Mutational analysis of a minibinder against a Coregonus TLDc domain protein

The target is a TLDc domain-containing protein from the whitefish genus Coregonus, possibly represented here by a single domain. The site considered is mostly β-strand, with hydrophobic and polar residues side by side.

Target sequence: MGGMDCSTSTLTVIRDNYGQVFGAFCPTTLRISLSYYGTGHTFLFSFSPQLQVYEWKFSNSFFVKGSPDYLAFGGGGGLFGLWLDDGLIHGRSQRCDTFDNDVLSSSDDFLINDLEVWAIS

Starting minibinder, 77 residues: MPEEYDIRFYRSKDGDEYIFSVTTKDEEVAERLARKFVALFAILSSFADLDAYIEAEMLKDEDGNYIVTITLGRRRR

Folding the sequences together gives this model.
């Protein structure tokens, strides 16, 4: 018997003020939570000049955090792999323990020129 | 019980292709992930304005694993 699977993945993609394209994929919907959520199938990606994918390094379980004040992907030690403010105007990217990622933009701090969030069923 | 699958990303030797590979015992999971990642690559191609192709393949090995391979490649000029 086939049942309806309501599991939805989320793709967040950003073009910043430097023209760089990057983002995050997570296997869950985005929600507000006081703690991290998501699974180890979450990853970060960047284009520049080639597609780079940053997979879970099995270092921690800090995949997604949806605070009322920000949305973040990847964590550890007070650093975030990708951090977006609540107004979706400012962002930050730093090497984080979860993904051991490069900085996704040309700078740790960036402005968001275009942002799309896609729900993929 | 959590769905069990393994996801790996590979870059081709010359760097022109990114290959997404999923291995799972569950055909429904394999099909769902194939559709999700084809959609993901299509969105990325469009958003980043890439001249790219997307290929998808699913095989079942002799141990009952479904292996989904999705390729994002850059078209040559």
């Amino acid at each position: 018997m086939g049942g309806m699977d309501c599991s939805t993945s989320t793709l967040t993609v950003i073009r910043d003020n430097y023209g760089q394209v990057f983002g995050a994929f997570c296997p869950t919907t985005l929600r507000i939570s006081l703690s991290y959520y998501g699974t180890g199938h979450t990853f970060l990606f960047s284009f520049s000049p080639q597609l780079q994918v940053y997979e879970w390094k099995f270092s921690n379980s800090f995949f997604v955090k949806g605070s009322p004040d920000y949305l973040a992907f990847g964590g550890g030690g007070g650093l975030f792999g990708l951090w977006l403010d609540d107004g979706l105007i400012h962002g930050r990217s730093q090497r984080c323990d979860t993904f051991d990622n490069d900085v996704l933009s040309s700078s740790d701090d960036f402005l968001i020129n275009d942002l799309e969030v896609w729900a993929i069923s | 019980m959590p769905e069990e699958y393994d996801i790996r990303f590979y870059r081709s030797k010359d760097g022109d292709e990114y290959i997404f590979s999923v291995t799972t015992k569950d055909e429904e999971v394999a099909e769902r992930l194939a559709r999700k990642f084809v959609a993901l690559f299509a969105i990325l191609s469009s958003f980043a304005d890439l001249d790219a192709y997307i290929e998808a393949e699913m095989l079942k090995d002799e141990d009952g694993n479904y292996i989904v391979t999705i390729t994002l490649g850059r078209r040559r000029r």

All structures and binding outcomes are computational predictions, not measurements. Every mutation is in the binder, and each mutant is compared with the working design, the best so far. The model cannot confidently place the starting design on the target.

(1) Arginine 11 to glutamine, lysine 36 to methionine and phenylalanine 47 to leucine together lower predicted affinity. Neither design docks convincingly, so no contacts explain the difference.

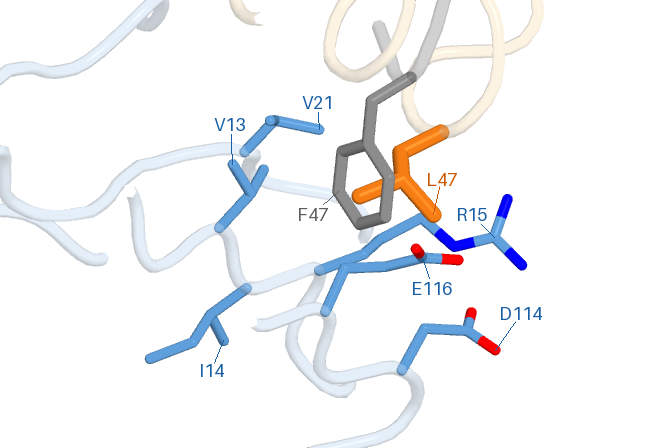
Phenylalanine 47 to leucine near target Val13, Arg15 and Val21, with the old side chain gray, the new orange and target residues blue. In every panel, a dashed line is a polar contact in that particular model; only those that persist from model to model count as bonds in the text.

(2) Alanine 48 to glutamate, in the helix, is a predicted loss. Again there is no reliable complex to interpret, and the starting design stands.

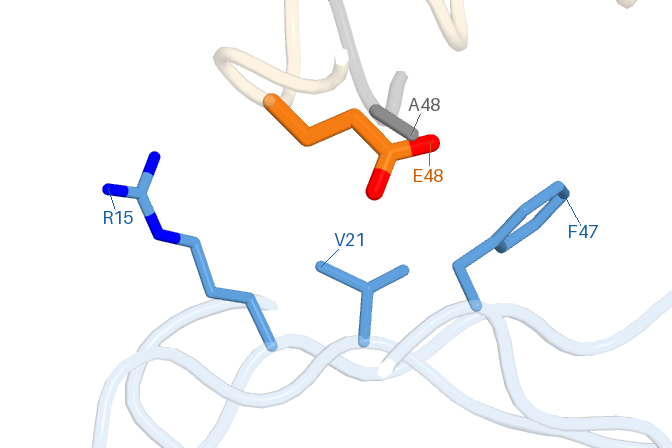
Alanine 48 to glutamate, with target Arg15, Val21 and Phe47.

(3) With isoleucine 7 to leucine and tyrosine 18 to histidine, predicted affinity rises sharply. A well-defined complex appears: Leu7, on the first strand, rests against target Phe43, while His18, on the second, meets target Gln50 and Leu51 and hydrogen-bonds to the latter's backbone. Either mutation could be responsible, and both enter the working design.

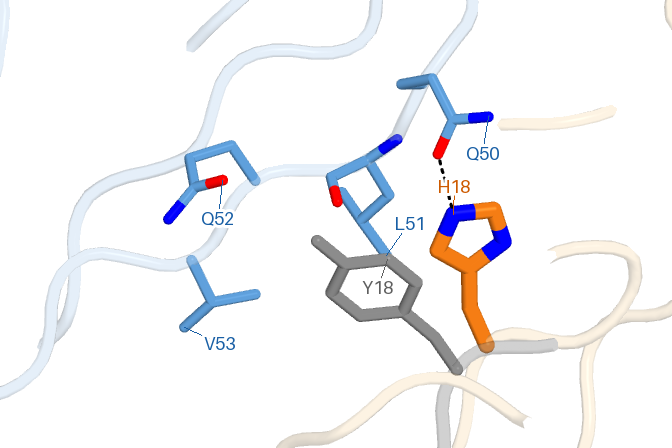
Tyrosine 18 to histidine, with target residues Gln50 through Val53.

(4) Tyrosine 5 to arginine, arginine 11 to glutamine and alanine 39 to glutamine make the binder far less likely to bind, by the model. Loop residue 5 gives up its packing and hydrogen bonds with target His41. The shorter Gln11 merely grazes target Gln50, where arginine bonded to Gln50, Gln52 and the Leu51 backbone. Residue 39 still meets target Ile120, so the lost polar anchors are the likelier cause.

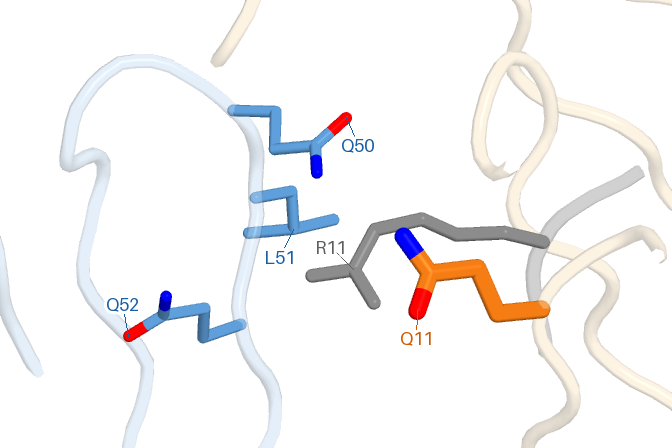
Arginine 11 to glutamine, with target Gln50, Leu51 and Gln52.

(5) Phenylalanine 9 to tyrosine, phenylalanine 20 to tryptophan and lysine 36 to isoleucine are predicted to destabilize the complex. Tyr9 trades target Leu51 for Glu55, and the bulkier Trp20 finds no partners beyond target Phe43 and Val53. Ile36 cannot form lysine's hydrogen bonds to target Ser7 and Ser9. This mutant does not separate the three effects.

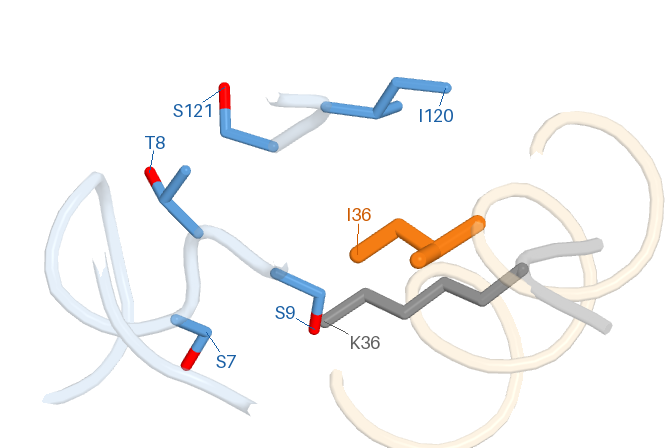
Lysine 36 to isoleucine, with target Ser7, Ser9, Ile120 and Ser121.

(6) Lysine 36 to arginine with alanine 48 to glycine gives a large predicted loss, and the model no longer settles on a pose. Arginine may fit poorly where lysine bonded to the target serines, while glycine removes the methyl group that touched target Phe47 and may loosen the helix.

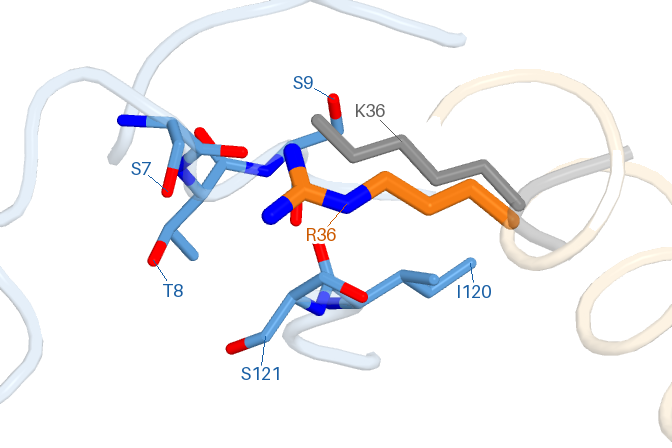
Lysine 36 to arginine, overlaid on the earlier pose beside target Ser7, Ser9 and Ile120.

(7) For lysine 36 to isoleucine alone, predicted affinity is higher. The helix residue gives up its hydrogen bonds but reaches target Leu11 and Phe25 while keeping Ser9 and Ile120. This largely nonpolar patch appears to suit a branched hydrocarbon better than a charge. Ile36 is retained, and the loss in mutant 5 probably involves its companion mutations.

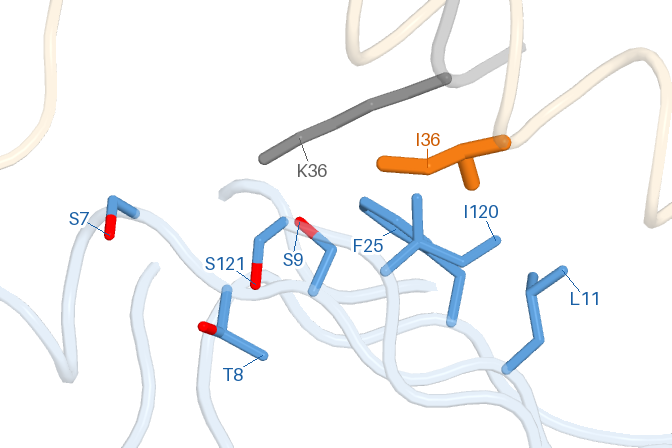
Lysine 36 to isoleucine, with target Ser9, Leu11, Phe25 and Ile120.

(8) Methionine 1 to serine, serine 46 to arginine and arginine 74 to isoleucine are predicted to stabilize the complex. On the helix, Ser46 only brushed target Arg15, whereas Arg46 forms a salt bridge with target Glu116. On the fourth strand, Ile74 lies against target Phe47, where arginine just skimmed Pro49. Ser1 makes no lasting contact, so the other two plausibly supply the gain. All three are carried forward.

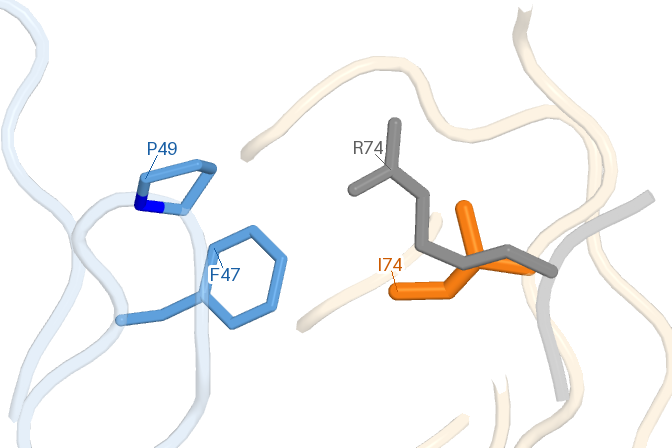
Arginine 74 to isoleucine, with target Phe47 and Pro49.

(9) Predicted affinity falls with alanine 48 to phenylalanine. The ring adds target Val21, Ser48 and Pro49 to alanine's contact with target Phe47, but the binder's own Phe47 loses target Ile14 and Glu116. Extra bulk seems to displace a well-seated neighbor.

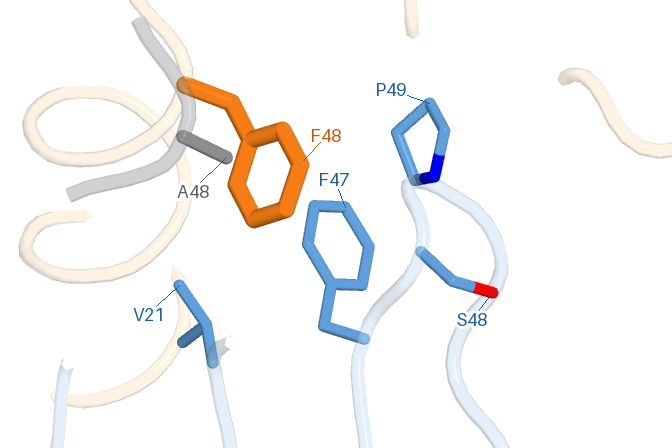
Alanine 48 to phenylalanine, with target Val21, Phe47, Ser48 and Pro49.

(10) Phenylalanine 37 to tyrosine, leucine 40 to alanine and phenylalanine 47 to methionine, all in the helix, yield lower predicted affinity. Residue 37 moves from target Phe43 to Phe25, and Met47 keeps all of phenylalanine's partners. Ala40 scarcely reaches the target, whereas leucine covered its Leu11 and Phe45, so a hydrophobic gap is a plausible cause.

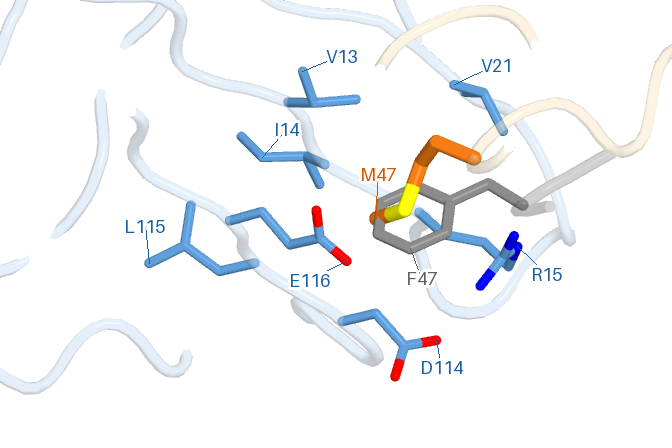
Phenylalanine 47 to methionine, with target Val13, Arg15, Val21 and Glu116.

(11) Tyrosine 5 to leucine, arginine 32 to methionine and leucine 50 to serine are predicted to destabilize the complex severely. No dependable pose remains. At stake are the ring against target His41, the helix's hydrogen bond to the target Ser7 backbone, and a nonpolar loop contact with target Phe47; any could matter.

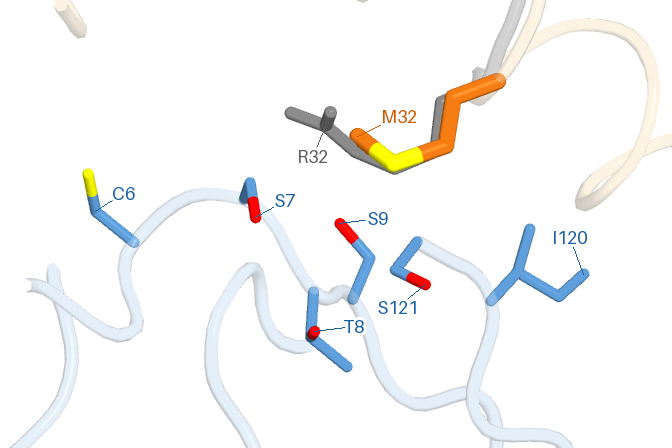
Arginine 32 to methionine, overlaid on the earlier pose beside target Ser7, Ile120 and Ser121.

(12) Glutamate 3 to phenylalanine, tyrosine 5 to aspartate and phenylalanine 47 to tyrosine bring a steep fall in predicted affinity. The binder's placement becomes uncertain. Glu3 was peripheral, but Asp5 removes the ring beside target His41, and Tyr47 may force a hydroxyl into the close packing around target Val13 and Val21.

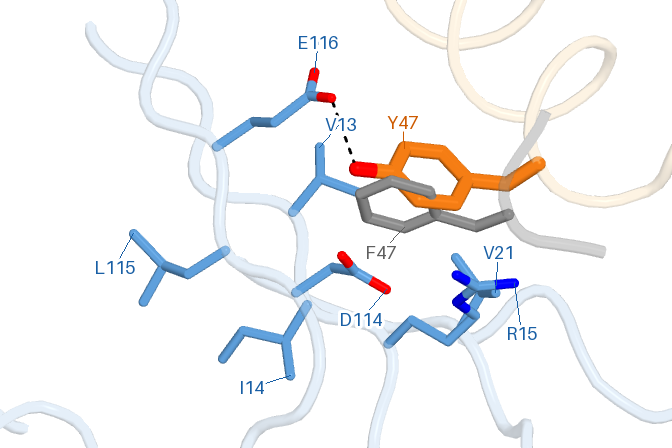
Phenylalanine 47 to tyrosine, with target Val13, Arg15, Val21 and Glu116.

(13) Isoleucine 43 to valine, leucine 44 to isoleucine and leucine 50 to methionine leave predicted affinity essentially unchanged. Val43 retains target Val13, Glu116 and Trp118, Ile44 exchanges target Leu51 for Phe45 and Phe47, and Met50 stays on target Phe47. Conservative hydrophobic swaps appear tolerated, but they are not adopted.

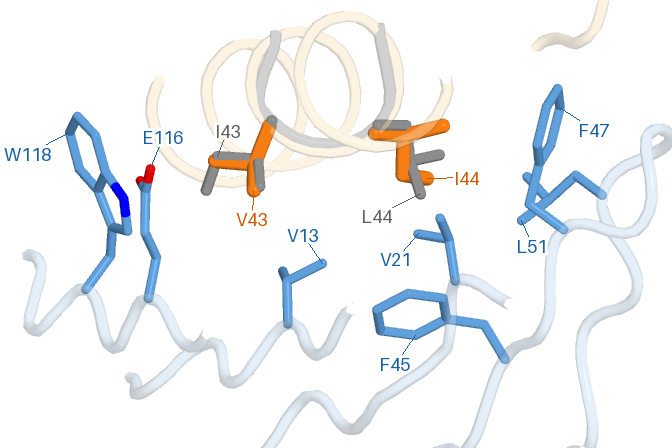
Isoleucine 43 to valine and leucine 44 to isoleucine, with target Val13, Phe45, Phe47 and Trp118.

(14) Glutamate 3 to aspartate, phenylalanine 9 to tyrosine and phenylalanine 37 to tyrosine produce a predicted gain. The binder shifts: Tyr9 leaves target Leu51 for Glu55 while keeping Val53, Tyr37 moves from target Phe43 to Phe25, and Asp3 has no steady partner. Binder Ala39 and Leu40 gain target Ile120 and Phe25, respectively, perhaps outweighing two lost hydrogen bonds to the target Leu51 backbone. All three mutations are kept. Each tyrosine also occurred in a mutant with a predicted loss, so context evidently matters.

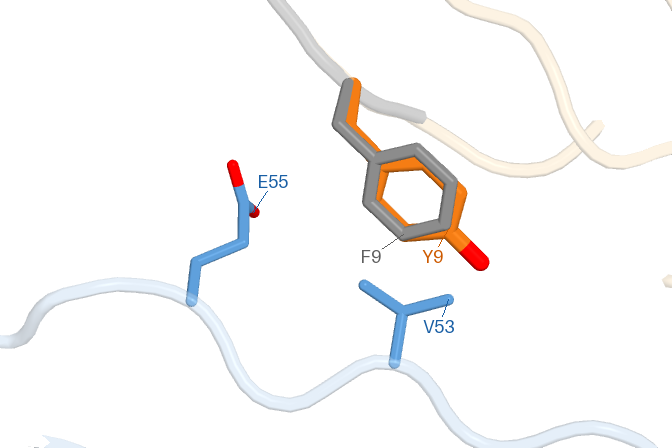
Phenylalanine 9 to tyrosine beside target Val53 and Glu55, with the old binder overlaid on the new pose.

(15) Leucine 44 to arginine makes binding much less likely in the model. Leucine sat against target Leu11 and Phe45, and its replacement leaves no credible pose, probably because this hydrophobic surface cannot accommodate a long, charged side chain.

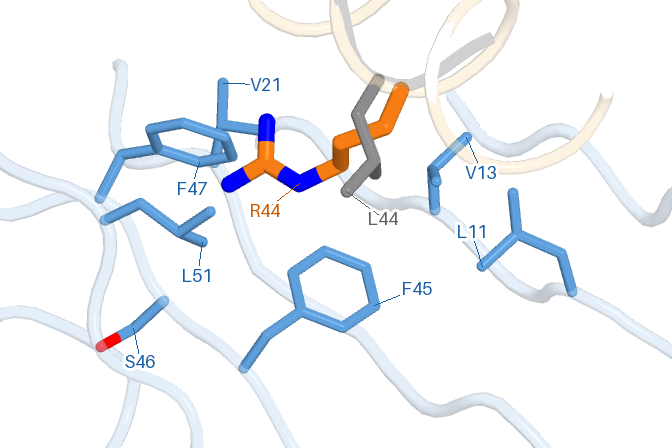
Leucine 44 to arginine, overlaid on the earlier pose beside target Leu11, Phe45 and Phe47.

(16) Alanine 39 to serine has no appreciable effect on predicted affinity. Both small side chains touch target Ile120, and the hydroxyl seems to add little. The working design keeps alanine.

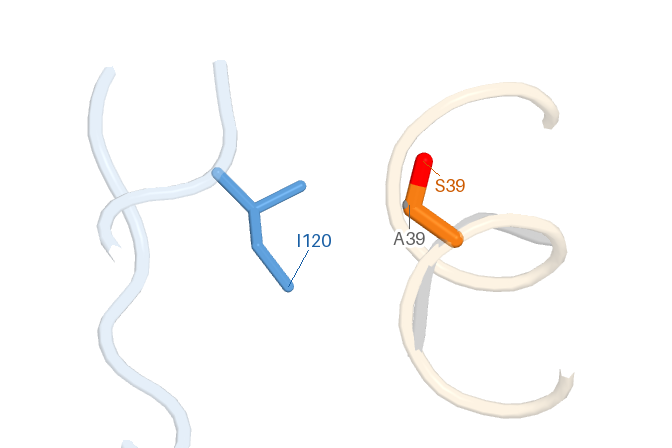
Alanine 39 to serine, with target Ile120.

Mutant 14 is the best design overall, with a confidently modeled interface and far higher predicted affinity than the start.

Final sequence: SPDEYDLRYYRSKDGDEHIFSVTTKDEEVAERLARIYVALFAILSRFADLDAYIEAEMLKDEDGNYIVTITLGIRRR

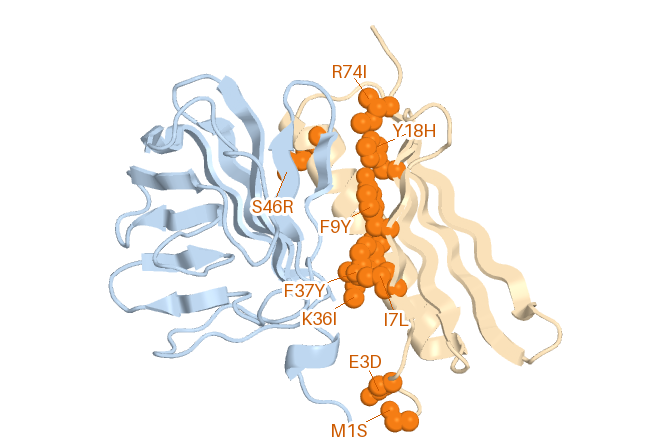
The final complex, with the target pale blue, the binder pale orange and side chains that differ from the start as orange spheres.

The predictions favor a binder whose helix presents a hydrophobic face to the target's strands. Aliphatic residues at binder positions 36, 40, 43 and 44 cover target Leu11, Phe25, Phe43, Phe45, Trp118 and Ile120, with small residues at 39 and 48. Binder Phe47 packs around target Val13 and Val21 and makes a backbone hydrogen bond to target Arg15, while Arg46 pairs with target Glu116. Around the helix, the favored design places Tyr5 and Leu7 at target His41, Tyr9 at Val53, His18 at Leu51, Phe20 at Phe43 and Leu50 at Phe47.

The clearest things to avoid, each tested singly, are a positive charge at binder position 36 or 44 and a bulky or acidic residue at 48. Shrinking Leu40 or replacing Tyr5 or Phe47 also accompanies predicted losses, although only in combination with other mutations.